# Side-chain replacements in an antibody Fv against a Proteus DUF2732 protein

The target is a DUF2732 domain-containing protein from Proteus, possibly one domain of the full protein.

Target sequence: MTFICQDFLYLIIRGLIMSKESDVTDLINAVREDERKSRAVFYAVRLHSLISKITSEQMERPEIVQLVEGEIENIEHQAQEWNYV

The site is mostly helical, combining nonpolar residues with serines, a histidine and charged side chains. The binder is an antibody Fv.

Starting design: VH: QVQLVQSGAEVKKPGSSVKVSCKASGGSISRLVIGWVRQAPGQGLEWVGSVQPQSGLANYARKFQGRVTITADKSSNIAYMELTSLRFEDTAVYYCARLKPSLLKGIPGGLSMDIDVWGQGTTVTVSS VL: QSALTQPPSASGSPGQSVTISCTGTYNDIGGYNSVSWYQQHAGKVPKLMIFEDSKRPSGVPDRFSGSKSGNTASLTVSGLQAEDEADYYCSSFLRNEFVIVFGGGTKLTVL

Folding the sequences together gives this model.
Amino acid sequence: MTFICQDFLYLIIRGLIMSKESDVTDLINAVREDERKSRAVFYAVRLHSLISKITSEQMERPEIVQLVEGEIENIEHQAQEWNYV
Amino acid sequence: QVQLVQSGAEVKKPGSSVKVSCKASGGSISRLVIGWVRQAPGQGLEWVGSVQPQSGLANYARKFQGRVTITADKSSNIAYMELTSLRFEDTAVYYCARLKPSLLKGIPGGLSMDIDVWGQGTTVTVSS
Amino acid sequence: QSALTQPPSASGSPGQSVTISCTGTYNDIGGYNSVSWYQQHAGKVPKLMIFEDSKRPSGVPDRFSGSKSGNTASLTVSGLQAEDEADYYCSSFLRNEFVIVFGGGTKLTVL
């Protein structure tokens, strides 16, 4: 009984340690998934808004190119700001 | 917790302009979509338009195209709506709003947009 | 025109269920557009009750439920309570036009 109790306590301690490491891994994966979803949403908003603006203002091709190039620059700038956070 | 606090009530004459401000606290507006909704006395909700403060890109409801300008100043954390050539029917409470976008599962290119934070409203009265 | 149609009023007794309809076209409800519902008490700002057709924000009781079939969305308020007396607005986001459209509103009276 004493040996079994000591071995059992060791297994419980290992289980608690493994649980804490699993919780940290699950948290990291949840944060990474949340970031991916947030970026996808952000770009979807930008693209839908651009398409709607091009259509509603009946833009000519040179205007469309300038608008999209400007948005590309904005997206690149925002990626740098995310790194500072 | 983001909160939106709007400028005070305005009384304007027909043909003039109004500029309503919306200051955010508890978070930056830079990555948000800020919208504007109005409600005439005893009437329903009506969409005016939106701006993405990071890019300055704005989209307007067709009814307001040409009369409304929606802008944002990221440094002061304030969004603005300016409505020109005011008419009596422009009398309303004007709400600023934080929009929350989401991708629709199972729908390619599907995007939803909901208002999860409202300003307290700004009453604009157009009278002679 | 992309206005959404709601009945101007609805009523029910405490404990009953009331369903409010919101009808549009394929381009504003029936296609790939998601529907939201807002509650507005007299003199107050609106509050989001349902989004993405049937989802509830945190803090909204599960007696508020939403559904969509074809070009019609529905808000059901079960176990009706006095504080549910308010105006209710449906909305849809038209992603190709990047605008929100609202229904005309339904005044819910608790008898």
């Amino acid at each position: 009984m004493t040996f079994i109790c000591q071995d059992f306590l060791y297994l419980i301690i290992r289980g608690l340690i493994m649980s804490k490491e699993s919780d940290v891994t699950d948290l990291i994966n949840a944060v990474r998934e949340d970031e991916r979803k947030s970026r996808a949403v952000f770009y979807a908003v930008r693209l839908h808004s651009l398409i709607s603006k091009i259509t509603s203002e009946q833009m000519e091709r040179p205007e469309i190119v300038q608008l999209v190039e400007g948005e590309i620059e904005n997206i690149e700038h925002q990626a740098q700001e995310w790194n500072y956070v | 917790q983001v909160q939106l606090v709007q400028s005070g009530a305005e009384v304007k004459k027909p043909g003039s302009s109004v500029k309503v401000s919306c200051k955010a606290s508890g978070g930056s507006i830079s990555r948000l979509v800020i919208g504007w909704v109005r409600q005439a006395p005893g009437q329903g909700l009506e969409w005016v338009g939106s701006v993405q403060p990071q890019s300055g890109l704005a989209n307007y409801a067709r009814k307001f195209q040409g009369r409304v300008t929606i802008t944002a100043d990221k440094s002061s954390n304030i969004a603005y709506m300016e409505l020109t050539s005011l008419r009596f029917e422009d009398t309303a409470v004007y709400y600023c709003a934080r929009l929350k976008p989401s991708l629709l599962k199972g729908i390619p290119g599907g995007l939803s947009m909901d208002i999860d934070v409202w300003g307290q409203g700004t009453t604009v009265t157009v009278s002679s | 025109q992309s206005a959404l149609t709601q009945p101007p009023s609805a009523s029910g007794s405490p404990g009953q269920s009331v369903t409010i309809s919101c009808t549009g076209t394929y381009n504003d409800i029936g296609g790939y557009n998601s529907v939201s519902w807002y509650q507005q008490h007299a003199g107050k700002v609106p509050k989001l009750m349902i989004f993405e057709d049937s989802k509830r924000p945190s803090g909204v009781p599960d007696r508020f439920s939403g559904s969509k079939s074809g070009n019609t969305a529905s808000l059901t308020v079960s176990g009706l309570q006095a504080e549910d007396e308010a105006d209710y607005y449906c909305s849809s986001f038209l992603r190709n036009e990047f605008v929100i459209v609202f229904g005309g509103g339904t005044k819910l009276t608790v008898l």

H: and L: mark the binder's heavy and light chains, each numbered sequentially, and unprefixed residues belong to the target. All structures and effects on binding come from a predictive model, not from measurement. Each variant is built on and compared with the baseline, the best design so far.

## 1. H:Q54->S, H:S55->L and H:N59->S

Together, these CDR-H2 replacements are predicted to be damaging. In the baseline, H:Q54 rests against R46 and Q78 and hydrogen-bonds to E81, H:S55 grazes R46, E71 and N74, and H:N59 hydrogen-bonds to S49. The variant cannot be placed reliably, but the shorter serines may fail to reach their partners.

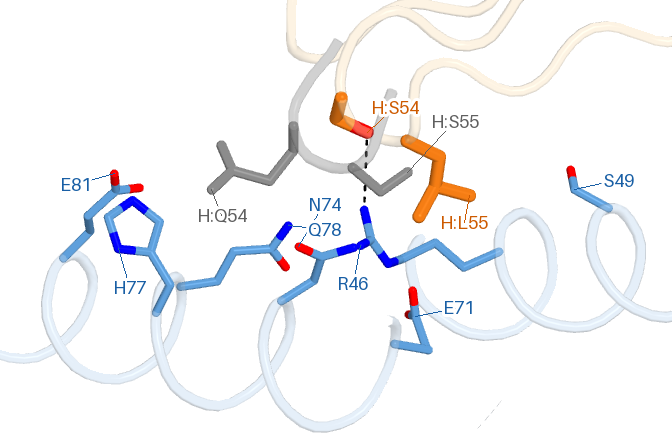
H:Q54->S and H:S55->L near R46, Q78 and E81, with old side chains gray, new ones orange and target residues blue. Each close-up shows one of several predicted models, with close polar atoms joined by dashes; a bond that most other predictions lack is treated as absent in the text.

## 2. L:N96->Y

L:N96->Y in CDR-L3 is predicted to be tolerated. Asparagine and tyrosine both only brush S52, so the ring appears to add little. The baseline stands.

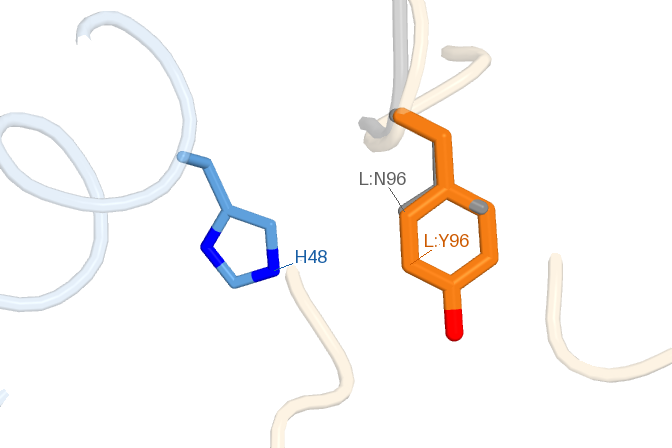
L:N96->Y, shown with H48.

## 3. H:L57->Y

The prediction for H:L57->Y is damaging. This CDR-H2 leucine lies against S49, L50 and K53. Tyrosine yields no dependable pose, and its longer, rigid side chain may fit that surface poorly.

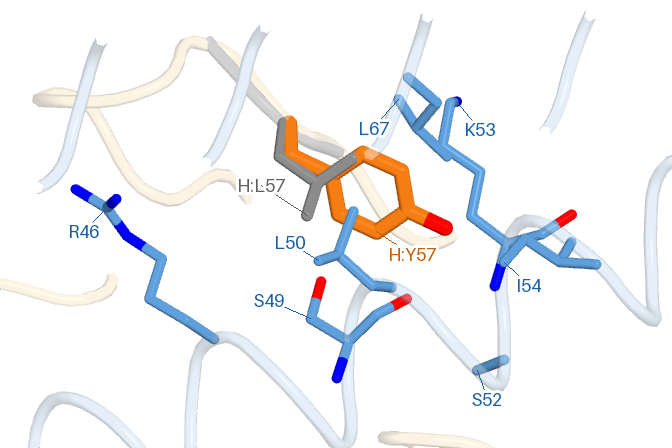
H:L57->Y laid onto the baseline pose, near S49, L50 and K53.

## 4. H:R31->K, H:G109->F and L:F98->M

This combination is predicted to be neutral and is not retained. In CDR-H1, H:K31 keeps little of the arginine's packing on W82. In CDR-H3, H:F109 loses the glycine's backbone hydrogen bond to H48. L:M98 holds H48 and S49 while exchanging V45 for S52. Elsewhere, H:A58 loses its backbone bond to K53 and H:Q52 gains R46, so gains may offset losses.

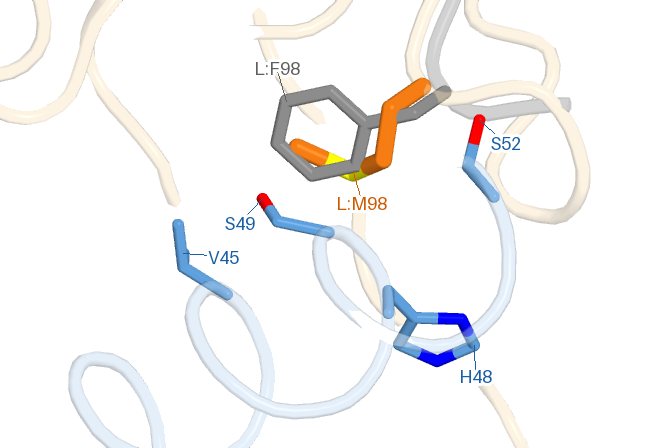
L:F98->M beside V45, H48, S49 and S52.

## 5. H:L111->D and L:F98->G

The pair is predicted to be severely damaging, and no reliable complex emerges. Both original side chains cover V45 and H48, with H:L111 of CDR-H3 also reaching A44. Adding a charge and removing a ring probably strips this patch of its nonpolar partners.

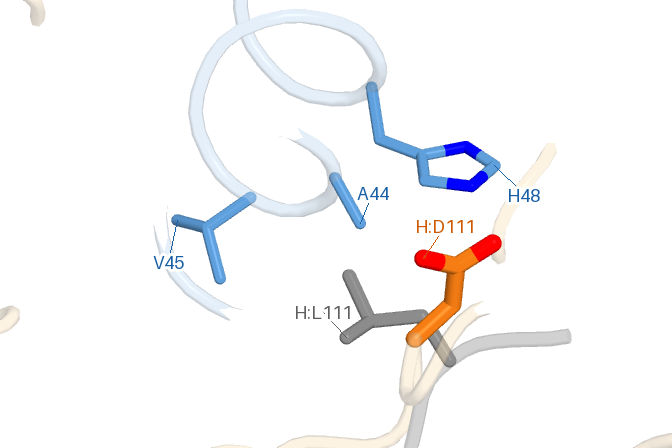
H:L111->D laid onto the baseline pose, near A44, V45 and H48.

## 6. L:F98->L

L:F98->L alone is predicted to be damaging and leaves the pose uncertain. Leucine is still hydrophobic, but may lack the reach to cover V45, H48 and S49 as phenylalanine does.

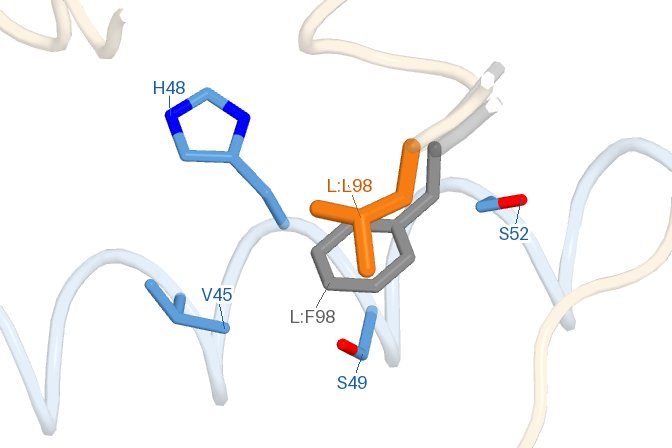
L:F98->L with V45, H48, S49 and S52.

## 7. H:S55->E and H:L111->D

A damaging effect is predicted for these acidic replacements. The variant has no trustworthy pose. Aspartate again removes the leucine's packing on A44, V45 and H48, while glutamate could attract R46 but repel E71. Their separate effects are unknown.

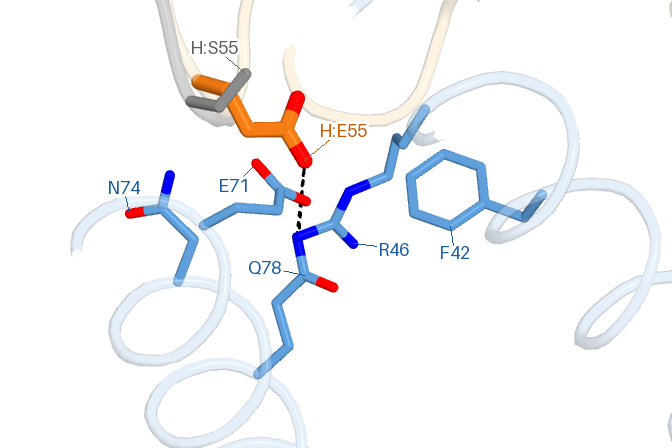
H:S55->E near R46, E71 and N74.

## 8. H:R31->K, H:S55->R and L:E97->D

This set is predicted to be severely damaging, with no settled pose. In the baseline, H:R31 contacts W82 and the L:E97 backbone hydrogen-bonds to S52. Lysine is tolerated within variant 4, which casts suspicion on the other replacements. A long, positive H:R55 may sit badly beside R46.

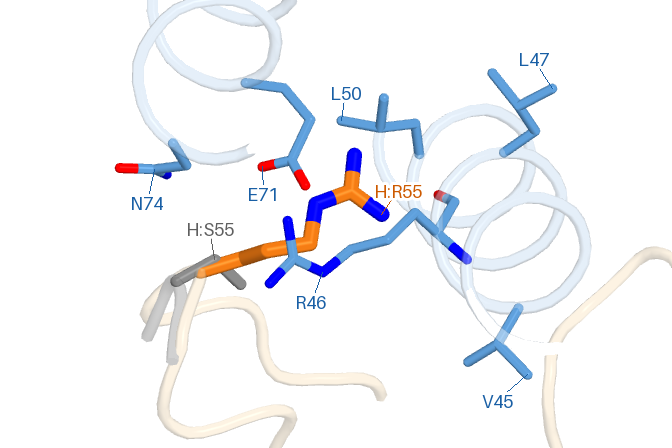
H:S55->R laid onto the baseline pose, near R46, E71 and N74.

## 9. H:R31->W and H:L111->F

These aromatic replacements are predicted to be damaging. They alter the side chains facing W82 and the A44, V45 and H48 patch. Without a credible pose, the contacts cannot show which ring is responsible.

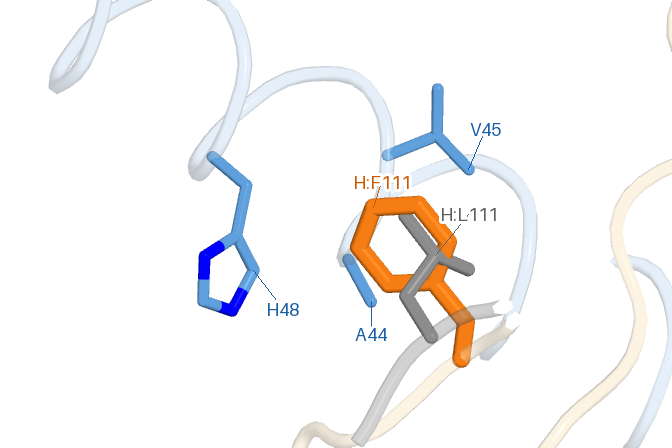
H:L111->F beside A44, V45 and H48.

## 10. H:V33->L and H:S102->T

The pair is predicted to be tolerated, leaving the baseline in place. Both positions are peripheral: H:L33 skims V45 as valine does, and H:T102 loses the serine's faint contact with V41. H:R31 also stops packing on W82, at no evident net cost.

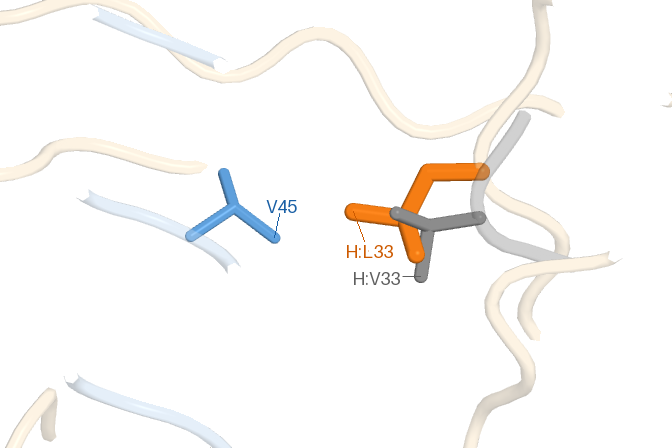
H:V33->L beside V45.

## 11. H:S55->G

H:S55->G is predicted to be advantageous and becomes the baseline. Glycine itself only grazes R46 and N74, and the gains arise elsewhere. The H:Q54 backbone now hydrogen-bonds to R46, H:L57 packs against R46, and H:R31 reaches F42. Glycine's small size and backbone freedom plausibly let CDR-H2 settle around R46.

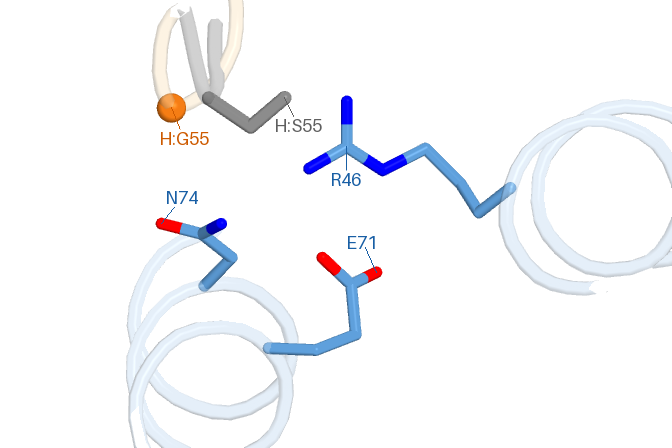
H:S55->G near R46, E71 and N74.

## 12. H:G55->N

H:G55->N is predicted to be damaging. Asparagine makes more direct contact, lying against R46 and N74 and hydrogen-bonding to E71, while H:Q52 and H:L111 gain packing. However, H:Q54 loses both its backbone bond and its packing with R46, and H:R31 leaves F42. The loop's fit appears to matter more than this position's own contacts.

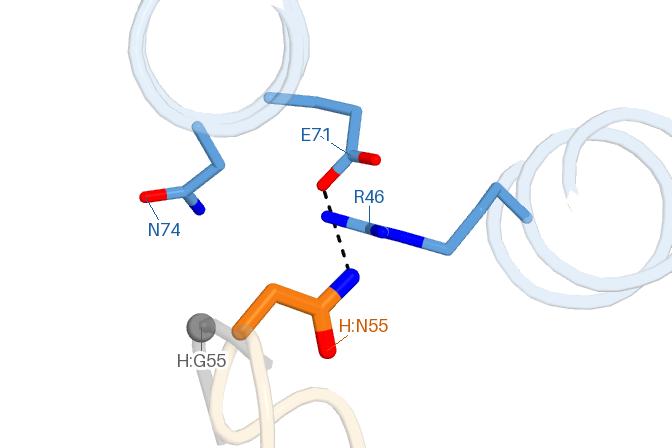
H:G55->N with R46, E71 and N74.

## 13. H:G55->D, H:L57->N and H:L103->F

Jointly, these replacements are predicted to be damaging. H:D55 forms a salt bridge with R46 but approaches the like-charged E71. H:N57 trades broad packing on R46, S49, L50 and K53 for a hydrogen bond to S49. In CDR-H3, H:F103 keeps V41 and shifts from A40 to A44. Gains such as a salt bridge from H:R31 to E35 apparently fail to compensate, as H:Q54 again disengages from R46 and H:A58 loses its bond to K53.

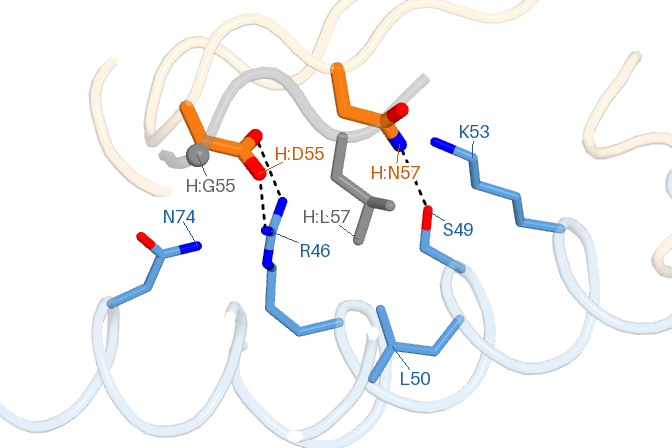
H:L57->N and H:G55->D near R46, S49, L50 and K53.

## 14. H:G109->S, H:L111->V and L:F98->Y

The predicted effect of this trio is damaging. H:S109 preserves the backbone bond to H48, and L:Y98 touches the same residues as phenylalanine. The shorter H:V111 keeps H48 but loses V45, and H:Q52 gains R46 packing but loses its hydrogen bond to S49. Either loss could contribute.

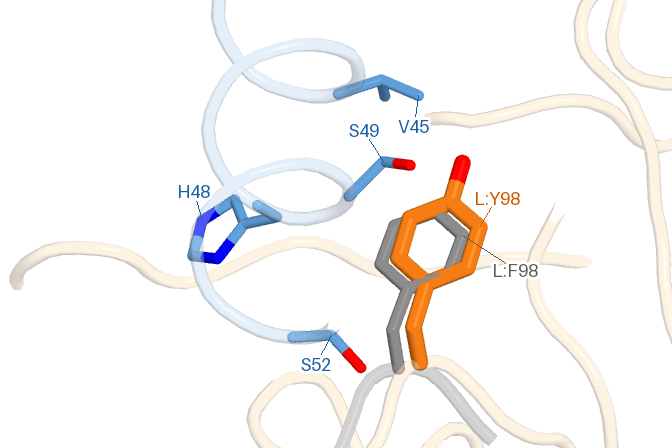
L:F98->Y beside V45, H48, S49 and S52.

## 15. H:L111->Y and L:N96->T

This pair is predicted to be advantageous and is carried forward. Where the baseline leucine covers V45 and H48, H:Y111 also spans V41 and A44 and hydrogen-bonds to H48. L:T96 gives up the backbone bond that asparagine makes to S52 in this baseline, retaining only light contacts. H:L103 moves from A40 to K37, H:P101 leaves V45, and H:G109 loses its bond to H48. Tyrosine's wider coverage is the likelier source of the gain, although it is not tested alone.

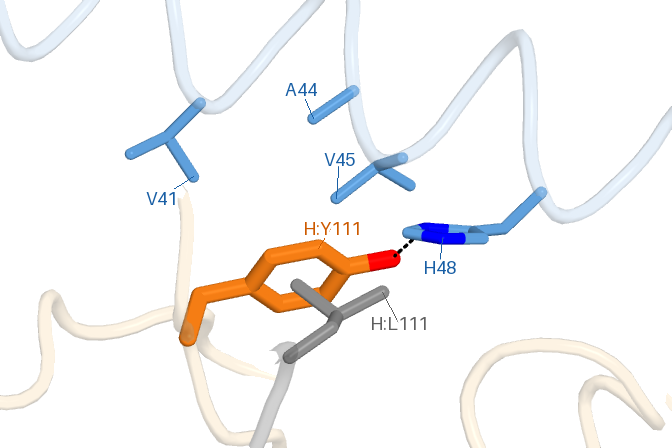
H:L111->Y with V41, A44, V45 and H48.

## 16. H:L103->Y, H:K105->E and H:S112->N

These CDR-H3 replacements are predicted to be advantageous and enter the baseline. H:Y103 retains the leucine's packing on K37 and V41. H:E105 forms a salt bridge with K37, where lysine has no stable contact, and neither residue at H:112 engages the target. H:R31 gains a hydrogen bond to the E81 backbone. Charge complementarity is a plausible explanation, but the replacements are not separated.

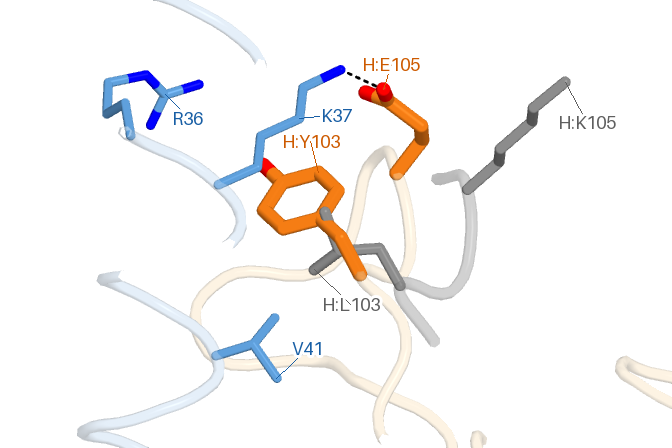
H:L103->Y and H:K105->E near R36, K37 and V41.

## Final design and target preferences

Variant 16 is the best overall, carrying H:S55->G, H:L103->Y, H:K105->E, H:L111->Y, H:S112->N and L:N96->T. Its predicted binding is far better than that of the starting design, with moderate confidence in the modelled interface.

Final design: VH: QVQLVQSGAEVKKPGSSVKVSCKASGGSISRLVIGWVRQAPGQGLEWVGSVQPQGGLANYARKFQGRVTITADKSSNIAYMELTSLRFEDTAVYYCARLKPSYLEGIPGGYNMDIDVWGQGTTVTVSS VL: QSALTQPPSASGSPGQSVTISCTGTYNDIGGYNSVSWYQQHAGKVPKLMIFEDSKRPSGVPDRFSGSKSGNTASLTVSGLQAEDEADYYCSSFLRTEFVIVFGGGTKLTVL

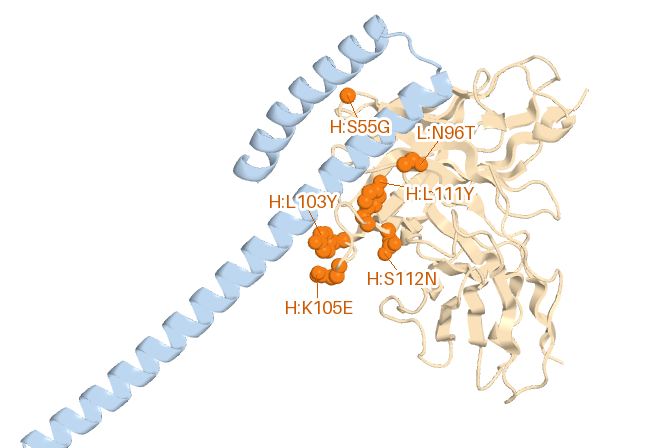
The final complex, with the target pale blue, the binder pale orange and side chains that differ from the start as orange spheres.

The predictions favor broad side-chain coverage of V41, A44, V45, H48 and S49, supplied chiefly by H:Y111 and L:F98, with support from H:P101, H:M113 and L:R95. Aromaticity alone is no guarantee, since variants containing H:F111 or L:Y98 fare worse, albeit alongside other replacements.

In CDR-H2, they favor glycine at H:55, leucine at H:57 against R46, S49 and L50, and the amides H:Q52 and H:N59 hydrogen-bonding to S49. Backbone bonds from H:Q54 to R46, H:A58 to K53 and L:E97 to S52 add to the hold. At the edges, H:R31 meets E81 and W82, H:Y103 covers K37 and V41, and an acidic H:105 appears to suit K37.

The predictions argue against larger or charged residues at H:55, tyrosine at H:57, leucine or glycine at L:98, and short or acidic side chains at H:111, although several of these are seen only in combination. A new hydrogen bond or salt bridge appears not to be worth disturbing the fit around R46.